Target, a dinitrogenase iron-molybdenum cofactor biosynthesis domain-containing protein from Sulfurovum: MKIALPIKMNNSNSAIAPLFGKAKWFAIIDNDTLTIVANPAHGGGAVIDWLASIHVDTIILQEMGMNPYRKVQAYGNIKLYHIGFERVLLQDVLEKFKNNALTLLDEEEMAKVIAHHEKKHPAHDHHH

Starting design, a 75-residue minibinder: SIYEEFYVSDGLLDNAKMQAFILPLEDRFMDEYSEEYEGTNMSAELSDDGLSVTVIVDKNGTRYIFRLLSKDASQ

Predicted structure:
Amino acid sequence: MKIALPIKMNNSNSAIAPLFGKAKWFAIIDNDTLTIVANPAHGGGAVIDWLASIHVDTIILQEMGMNPYRKVQAYGNIKLYHIGFERVLLQDVLEKFKNNALTLLDEEEMAKVIAHHEKKHPAHDHHH
Amino acid sequence: SIYEEFYVSDGLLDNAKMQAFILPLEDRFMDEYSEEYEGTNMSAELSDDGLSVTVIVDKNGTRYIFRLLSKDASQ
């Protein structure tokens, strides 16, 4: 199992970054080893391609847009877990994951996450 | 260029004090909906001895260093 989480800062207990494709850093967990990596990709779809290339099979996230989600579906081997929409810290999220306390996102629940994302960040309007 | 600010806390620093120090800096710099986000990166470290927290913000070629120091640091 190889897990990726978008995080706001280079710190092992950073808050989770709310916007998946805009995250500056990712926490990668492989064989219980935590590594923090600067996001090398530009946009959520490119992030998915990158994570797939390093054999990530699990992503724990707050928000994701339609384009990265379509790529997750196309790969078919990546599970998505949801932390809710409130600010949470990486170590608290990892503890919840160990305890099976995070929601595995199915297509129906993911549609709600995507709808929430698109209201907050309407890409064609470029508003911030 | 480099800009540095110092802050002081009573007692040894721990993860809770680090998170309290980080939160206002995170709100200022790491809001994905703000203009400041696009050129900004942030990192933070609590020293093993609990004497300091260092937060580094790189913003559009400028480095800001925010240090929280324990009053219990050796004089």

The target site was mostly loop, including K8, M9, N13, P18, L19, K24, R87, L89 and H121, with K22 in a helix. The binder met it with its first helix, a loop and its second strand. All structures and outcomes here were computed, and none was tested experimentally. Each mutant was compared with the parent, the best design up to that point.

## Mutant 1

With E26P and M42Y installed, the binder was predicted to be far inferior, and no reliable pose emerged. In the first helix, E26 had formed salt bridges with target K8 and R87, while strand residue M42 had rested on target M9. Proline removes the charge and distorts helices, though the bulkier tyrosine may also have contributed.

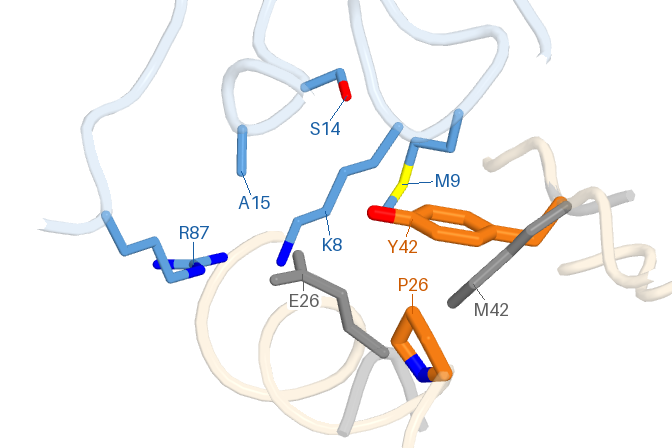
E26P and M42Y overlaid on the parent's pose near target K8, M9 and R87, with old side chains gray, new ones orange and target residues blue. Throughout, dashed lines are the polar contacts of just the one model drawn; the text counts only contacts that most of the models share.

## Mutant 2

Modelled binding deteriorated after E32W. The loop glutamate had lain against target P18 and L19. Tryptophan also reached target K8, A17 and K22, but binder S43 lost contact with target N10. The large ring may have suited this lysine-flanked patch less well than an acid.

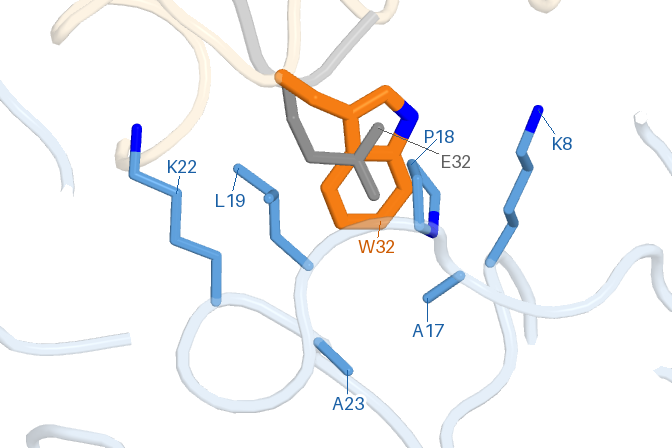
E32W beside target K8, A17, P18, L19 and K22.

## Mutant 3

Predicted affinity went up with N15E. The asparagine, in the first helix, had made no lasting contact, whereas glutamate touched and hydrogen-bonded to target N13, probably thanks to its longer reach. This mutant became the parent.

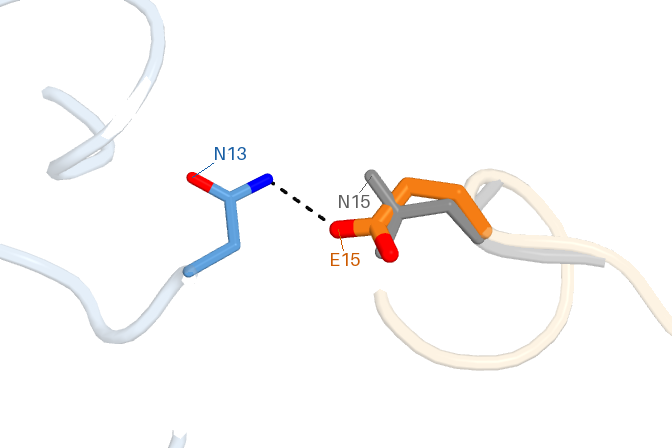
N15E beside target N13.

## Mutant 4

D27N, E32Q and S74L together improved predicted affinity, and all three were carried forward. Glutamine at 32 exchanged contact with target P18 for A17 and hydrogen-bonded to the backbone of target L19. Helix position 27 and loop position 74 had no persistent target contact before or after. The gain could not be assigned to one swap.

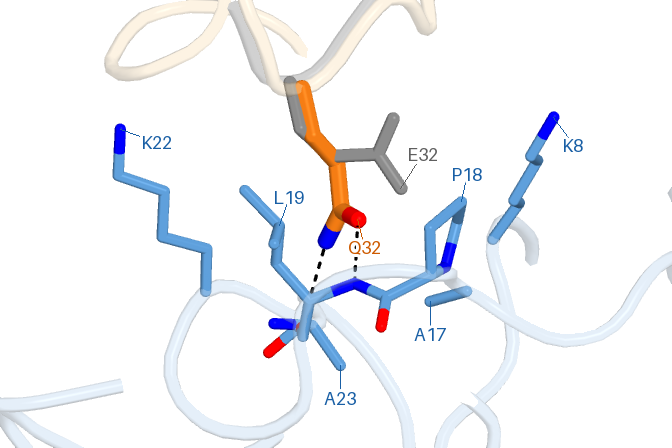
E32Q beside target A17, P18 and L19.

## Mutant 5

The L23A, Q32E and G39N mutant was expected to bind on par with the parent, which was retained. Alanine in the first helix still touched target R87, E32 kept the bond to the target L19 backbone, and loop position 39 lost a marginal contact with target K24. Binder Q19 gained a hydrogen bond to target R87, perhaps offsetting lost packing at target M9 and N13.

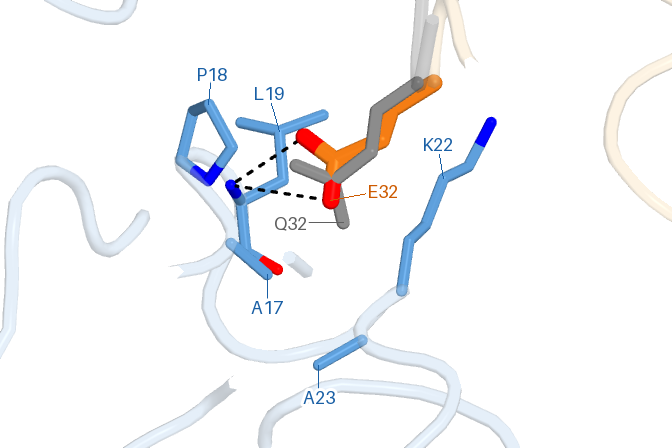
Q32E beside target A17, L19 and K22.

## Mutant 6

With Y33D installed, the binder was predicted to be equivalent, and the swap was not kept. The loop tyrosine had leaned on target L19, K120 and H121, whereas aspartate hydrogen-bonded to H121. A polar bond apparently could stand in for the ring's packing.

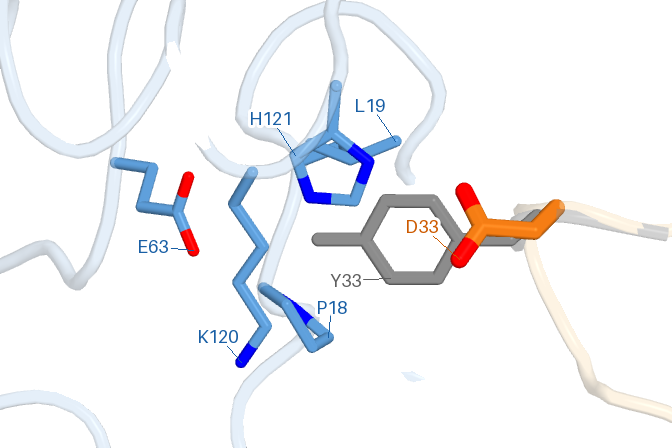
Y33D near target L19, K120 and H121.

## Mutant 7

With Q19D and Y37V included, the binder was predicted to underperform the parent badly and had no dependable pose. Helix residue Q19 had hydrogen-bonded to the target N13 backbone and touched target L89. Loop residue Y37 had lain against target K22 and K24 and bonded to the K22 backbone. Both replacements were shorter, and either could have fallen short of its partners.

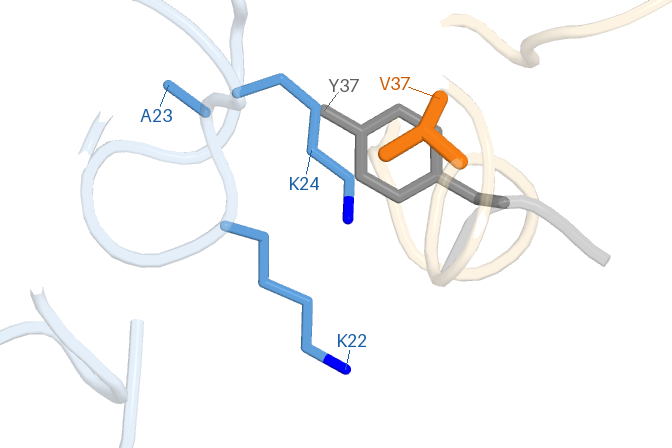
Y37V near target K22, A23 and K24.

## Mutant 8

Modelled binding deteriorated sharply after Y33G and E38M. Glycine gave up the contacts with target L19, K120 and H121 and, unlike aspartate, offered no substitute. Loop position 38 kept its backbone hydrogen bond to target K24 but lost a negative charge near that lysine. A floppier loop or the missing charge could have been responsible.

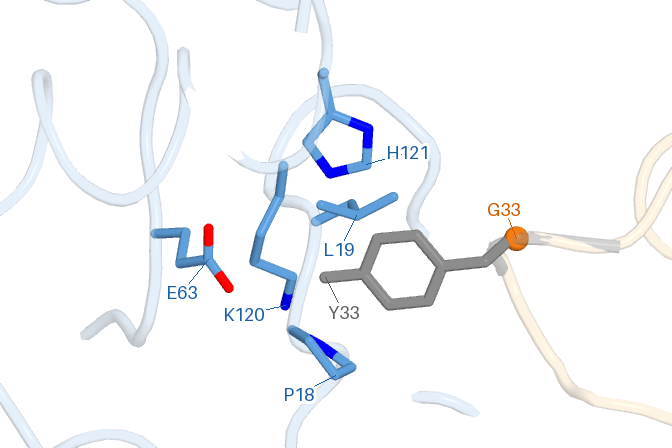
Y33G near target L19, K120 and H121.

## Mutant 9

Predicted affinity went up with L23A and M30L, both in the first helix, and this mutant became the parent. A23 still touched target R87, and binder Q19 again gained a hydrogen bond to that arginine, possibly because the smaller neighbour left room. Position 30 moved from grazing target K8 and K24 to grazing K8 and M9. L23A had also appeared in the neutral mutant 5, so its own share remained uncertain.

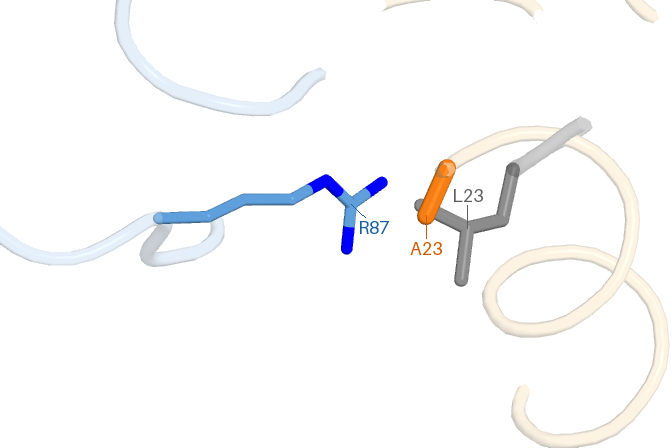
L23A beside target R87.

## Mutant 10

I22S with M42F greatly diminished predicted affinity. Serine in the first helix lost isoleucine's light contact with target M9 and R87, while phenylalanine still lay on M9. Binder E15 lost its bond to target N13, and A23 left target R87. Either swap may have unsettled the helix by changing the hydrophobic packing around target M9.

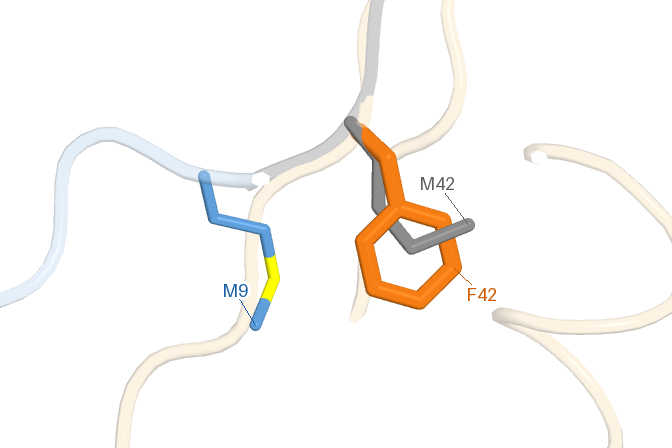
M42F beside target M9.

## Mutant 11

The L30M, Y33D and E38P mutant was expected to bind much more weakly, and its pose shifted. M30 touched target K8, but D33 made no lasting contact, P38 lost the backbone bond to target K24, and binder Q32 let go of target L19 and K22. Y33D had been tolerated in an earlier parent, making the backbone constraint of proline a plausible but unproven cause.

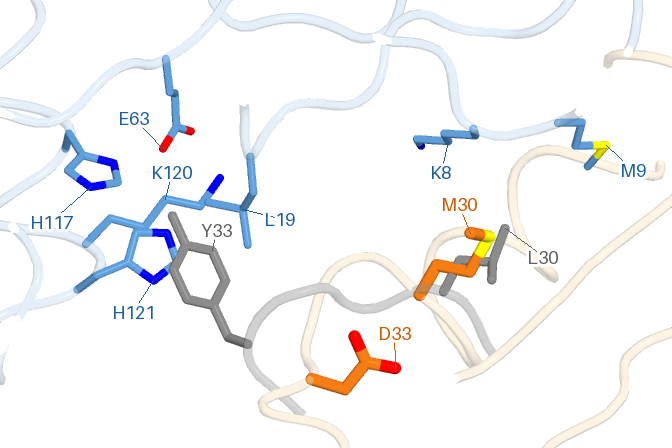
Y33D and L30M near target K8, M9, L19 and H121.

## Mutant 12

With E26K and Y33L installed, the binder was predicted to be far inferior and could not be placed confidently. Lysine put a positive charge where glutamate had paired with target K8 and R87, so repulsion was likely. Leucine also lacked the hydrogen-bonding ability that Y33 had used at target H121.

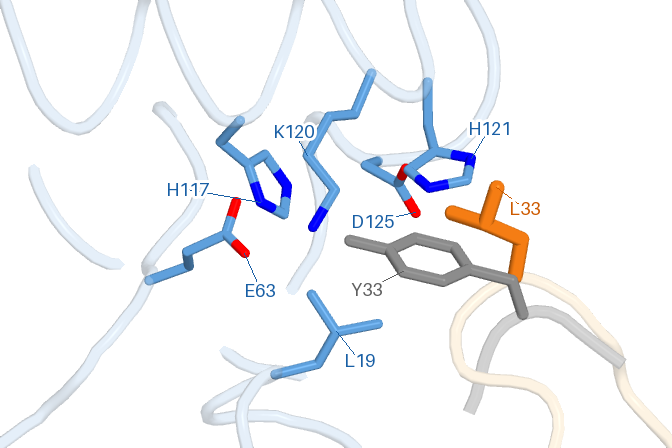
Y33L overlaid on the parent's pose near target L19 and H121.

## Mutant 13

With Q32Y included, the binder was predicted to underperform the parent. Tyrosine lay against target P18 and L19 and kept the main-chain bond to target K22, but lost glutamine's bond to the L19 backbone. As with tryptophan, an aromatic ring seemed a poor exchange for a slender polar side chain.

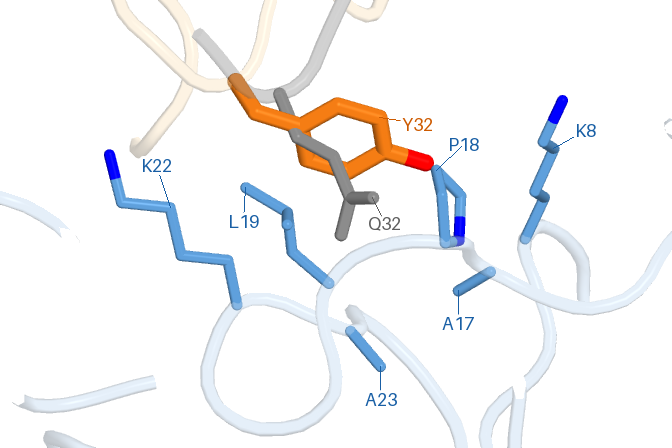
Q32Y beside target P18, L19 and K22.

## Mutant 14

Modelled binding deteriorated after E26D. Aspartate kept both salt bridges, to target K8 and R87, but no longer touched target M9, and binder Q19 and A23 lost their contacts with R87. Charge alone was apparently insufficient, with glutamate's extra methylene probably providing packing and proper spacing.

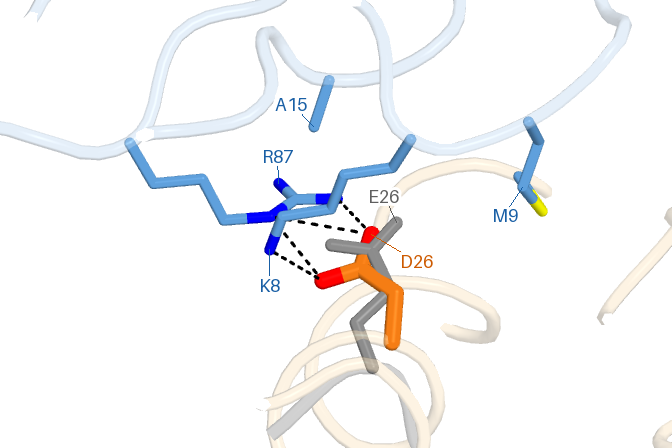
E26D near target K8, M9 and R87.

## Mutant 15

Predicted affinity fell steeply with A23F and Y37I. Phenylalanine still touched target R87, but the bond from binder Q19 to R87 disappeared, consistent with crowding. Isoleucine only brushed target K22 and lost the hydrogen bonds that Y37 had made to K22 and K24. Binder Q32 also left target L19. The two swaps' effects could not be separated.

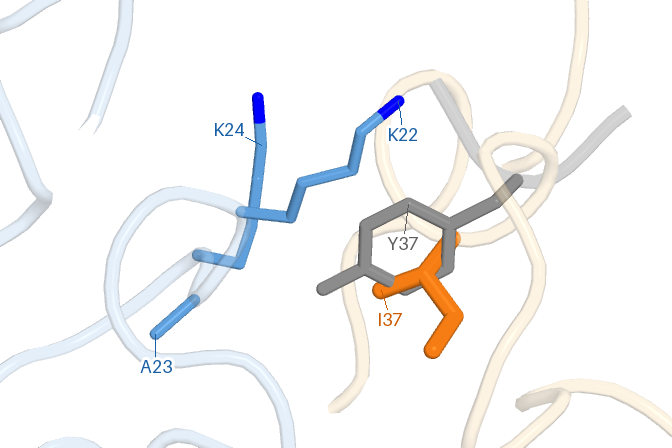
Y37I near target K22 and K24.

## Mutant 16

E15Y with E26G greatly diminished predicted affinity and left no reliable pose. Tyrosine replaced the glutamate that had bonded to target N13. Glycine removed the acid between target K8 and R87 and may have weakened the helix. Either change could have mattered, although position 26 had already been sensitive on its own.

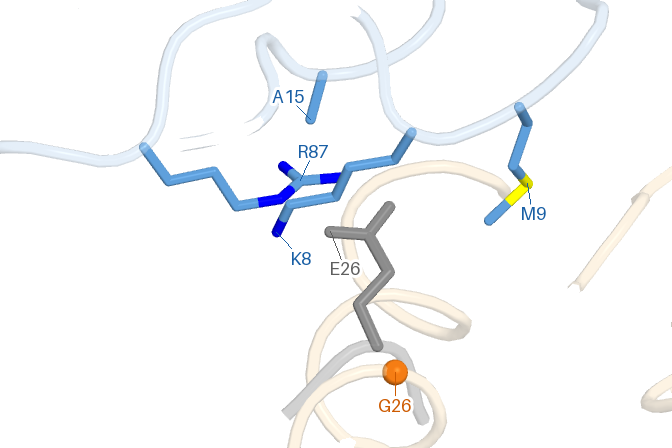
E26G overlaid on the parent's pose near target K8, M9 and R87.

## Mutant 17

The Q32E mutant was expected to bind on par with the parent, which was retained. Glutamate preserved the hydrogen bonds to target L19 and K22 and added contact with target P18. Shape and hydrogen bonding seemed to matter more here than charge, which also cast doubt on E32Q as the source of the gain in mutant 4.

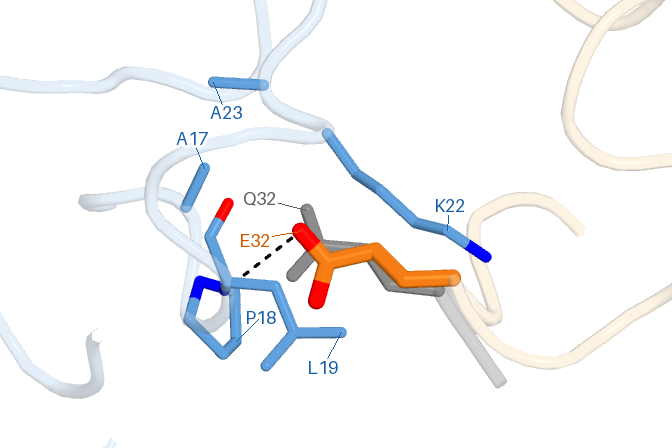
Q32E beside target P18, L19 and K22.

## Mutant 18

With Q19K installed, the binder was predicted to be far inferior, with no dependable pose. Glutamine had hydrogen-bonded to target R87 and the target N13 backbone while resting on target L89. Lysine cannot accept a hydrogen bond from arginine and would probably be repelled by it.

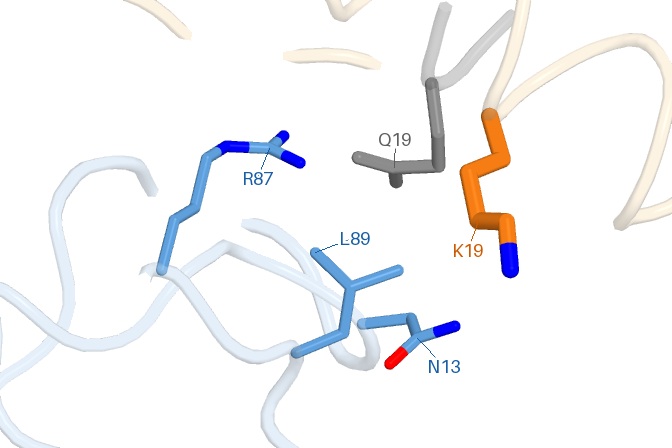
Q19K overlaid on the parent's pose near target N13, R87 and L89.

## Final design and target preferences

The best design was mutant 9, carrying N15E, L23A, D27N, M30L, E32Q and S74L. It had a confidently modelled interface and was predicted to bind far better than the starting design.

Final sequence: SIYEEFYVSDGLLDEAKMQAFIAPLENRFLDQYSEEYEGTNMSAELSDDGLSVTVIVDKNGTRYIFRLLSKDALQ

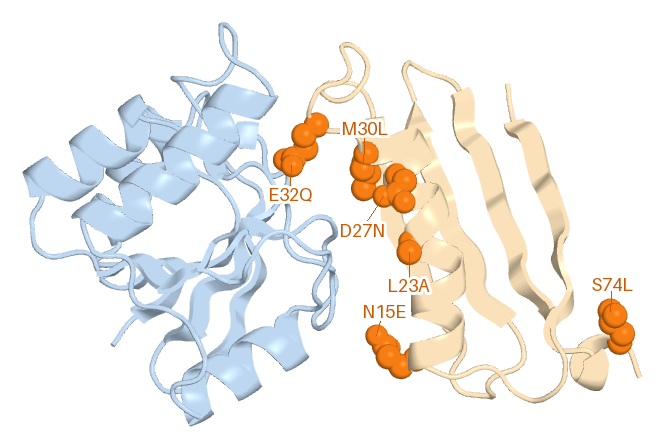
The final complex, with the target pale blue, the binder pale orange and side chains that differ from the start as orange spheres.

On the binder's first helix, the predictions favored glutamate at 26 to pair with target K8 and R87 while touching M9, glutamine at 19 to link target N13 and R87, and glutamate at 15 to reach target N13. Alanine at 23 with leucine at 30 was favored as a pair.

In the binder's loop, the predictions favored glutamine or glutamate at 32 against target L19 and K22, and tyrosine at 33 by target H121, where aspartate was tolerated as a lone swap. On evidence from combined swaps only, they also favored keeping Y37 against target K22 and K24, E38 beside target K24, and I22 and M42 near target M9.

The features to avoid, by these predictions, were positive charge facing target R87, a shortened acid at binder position 26 and aromatic rings at 32. Proline or glycine at contact positions, and β-branched residues at 37, appeared only in multi-swap mutants predicted to bind far more weakly.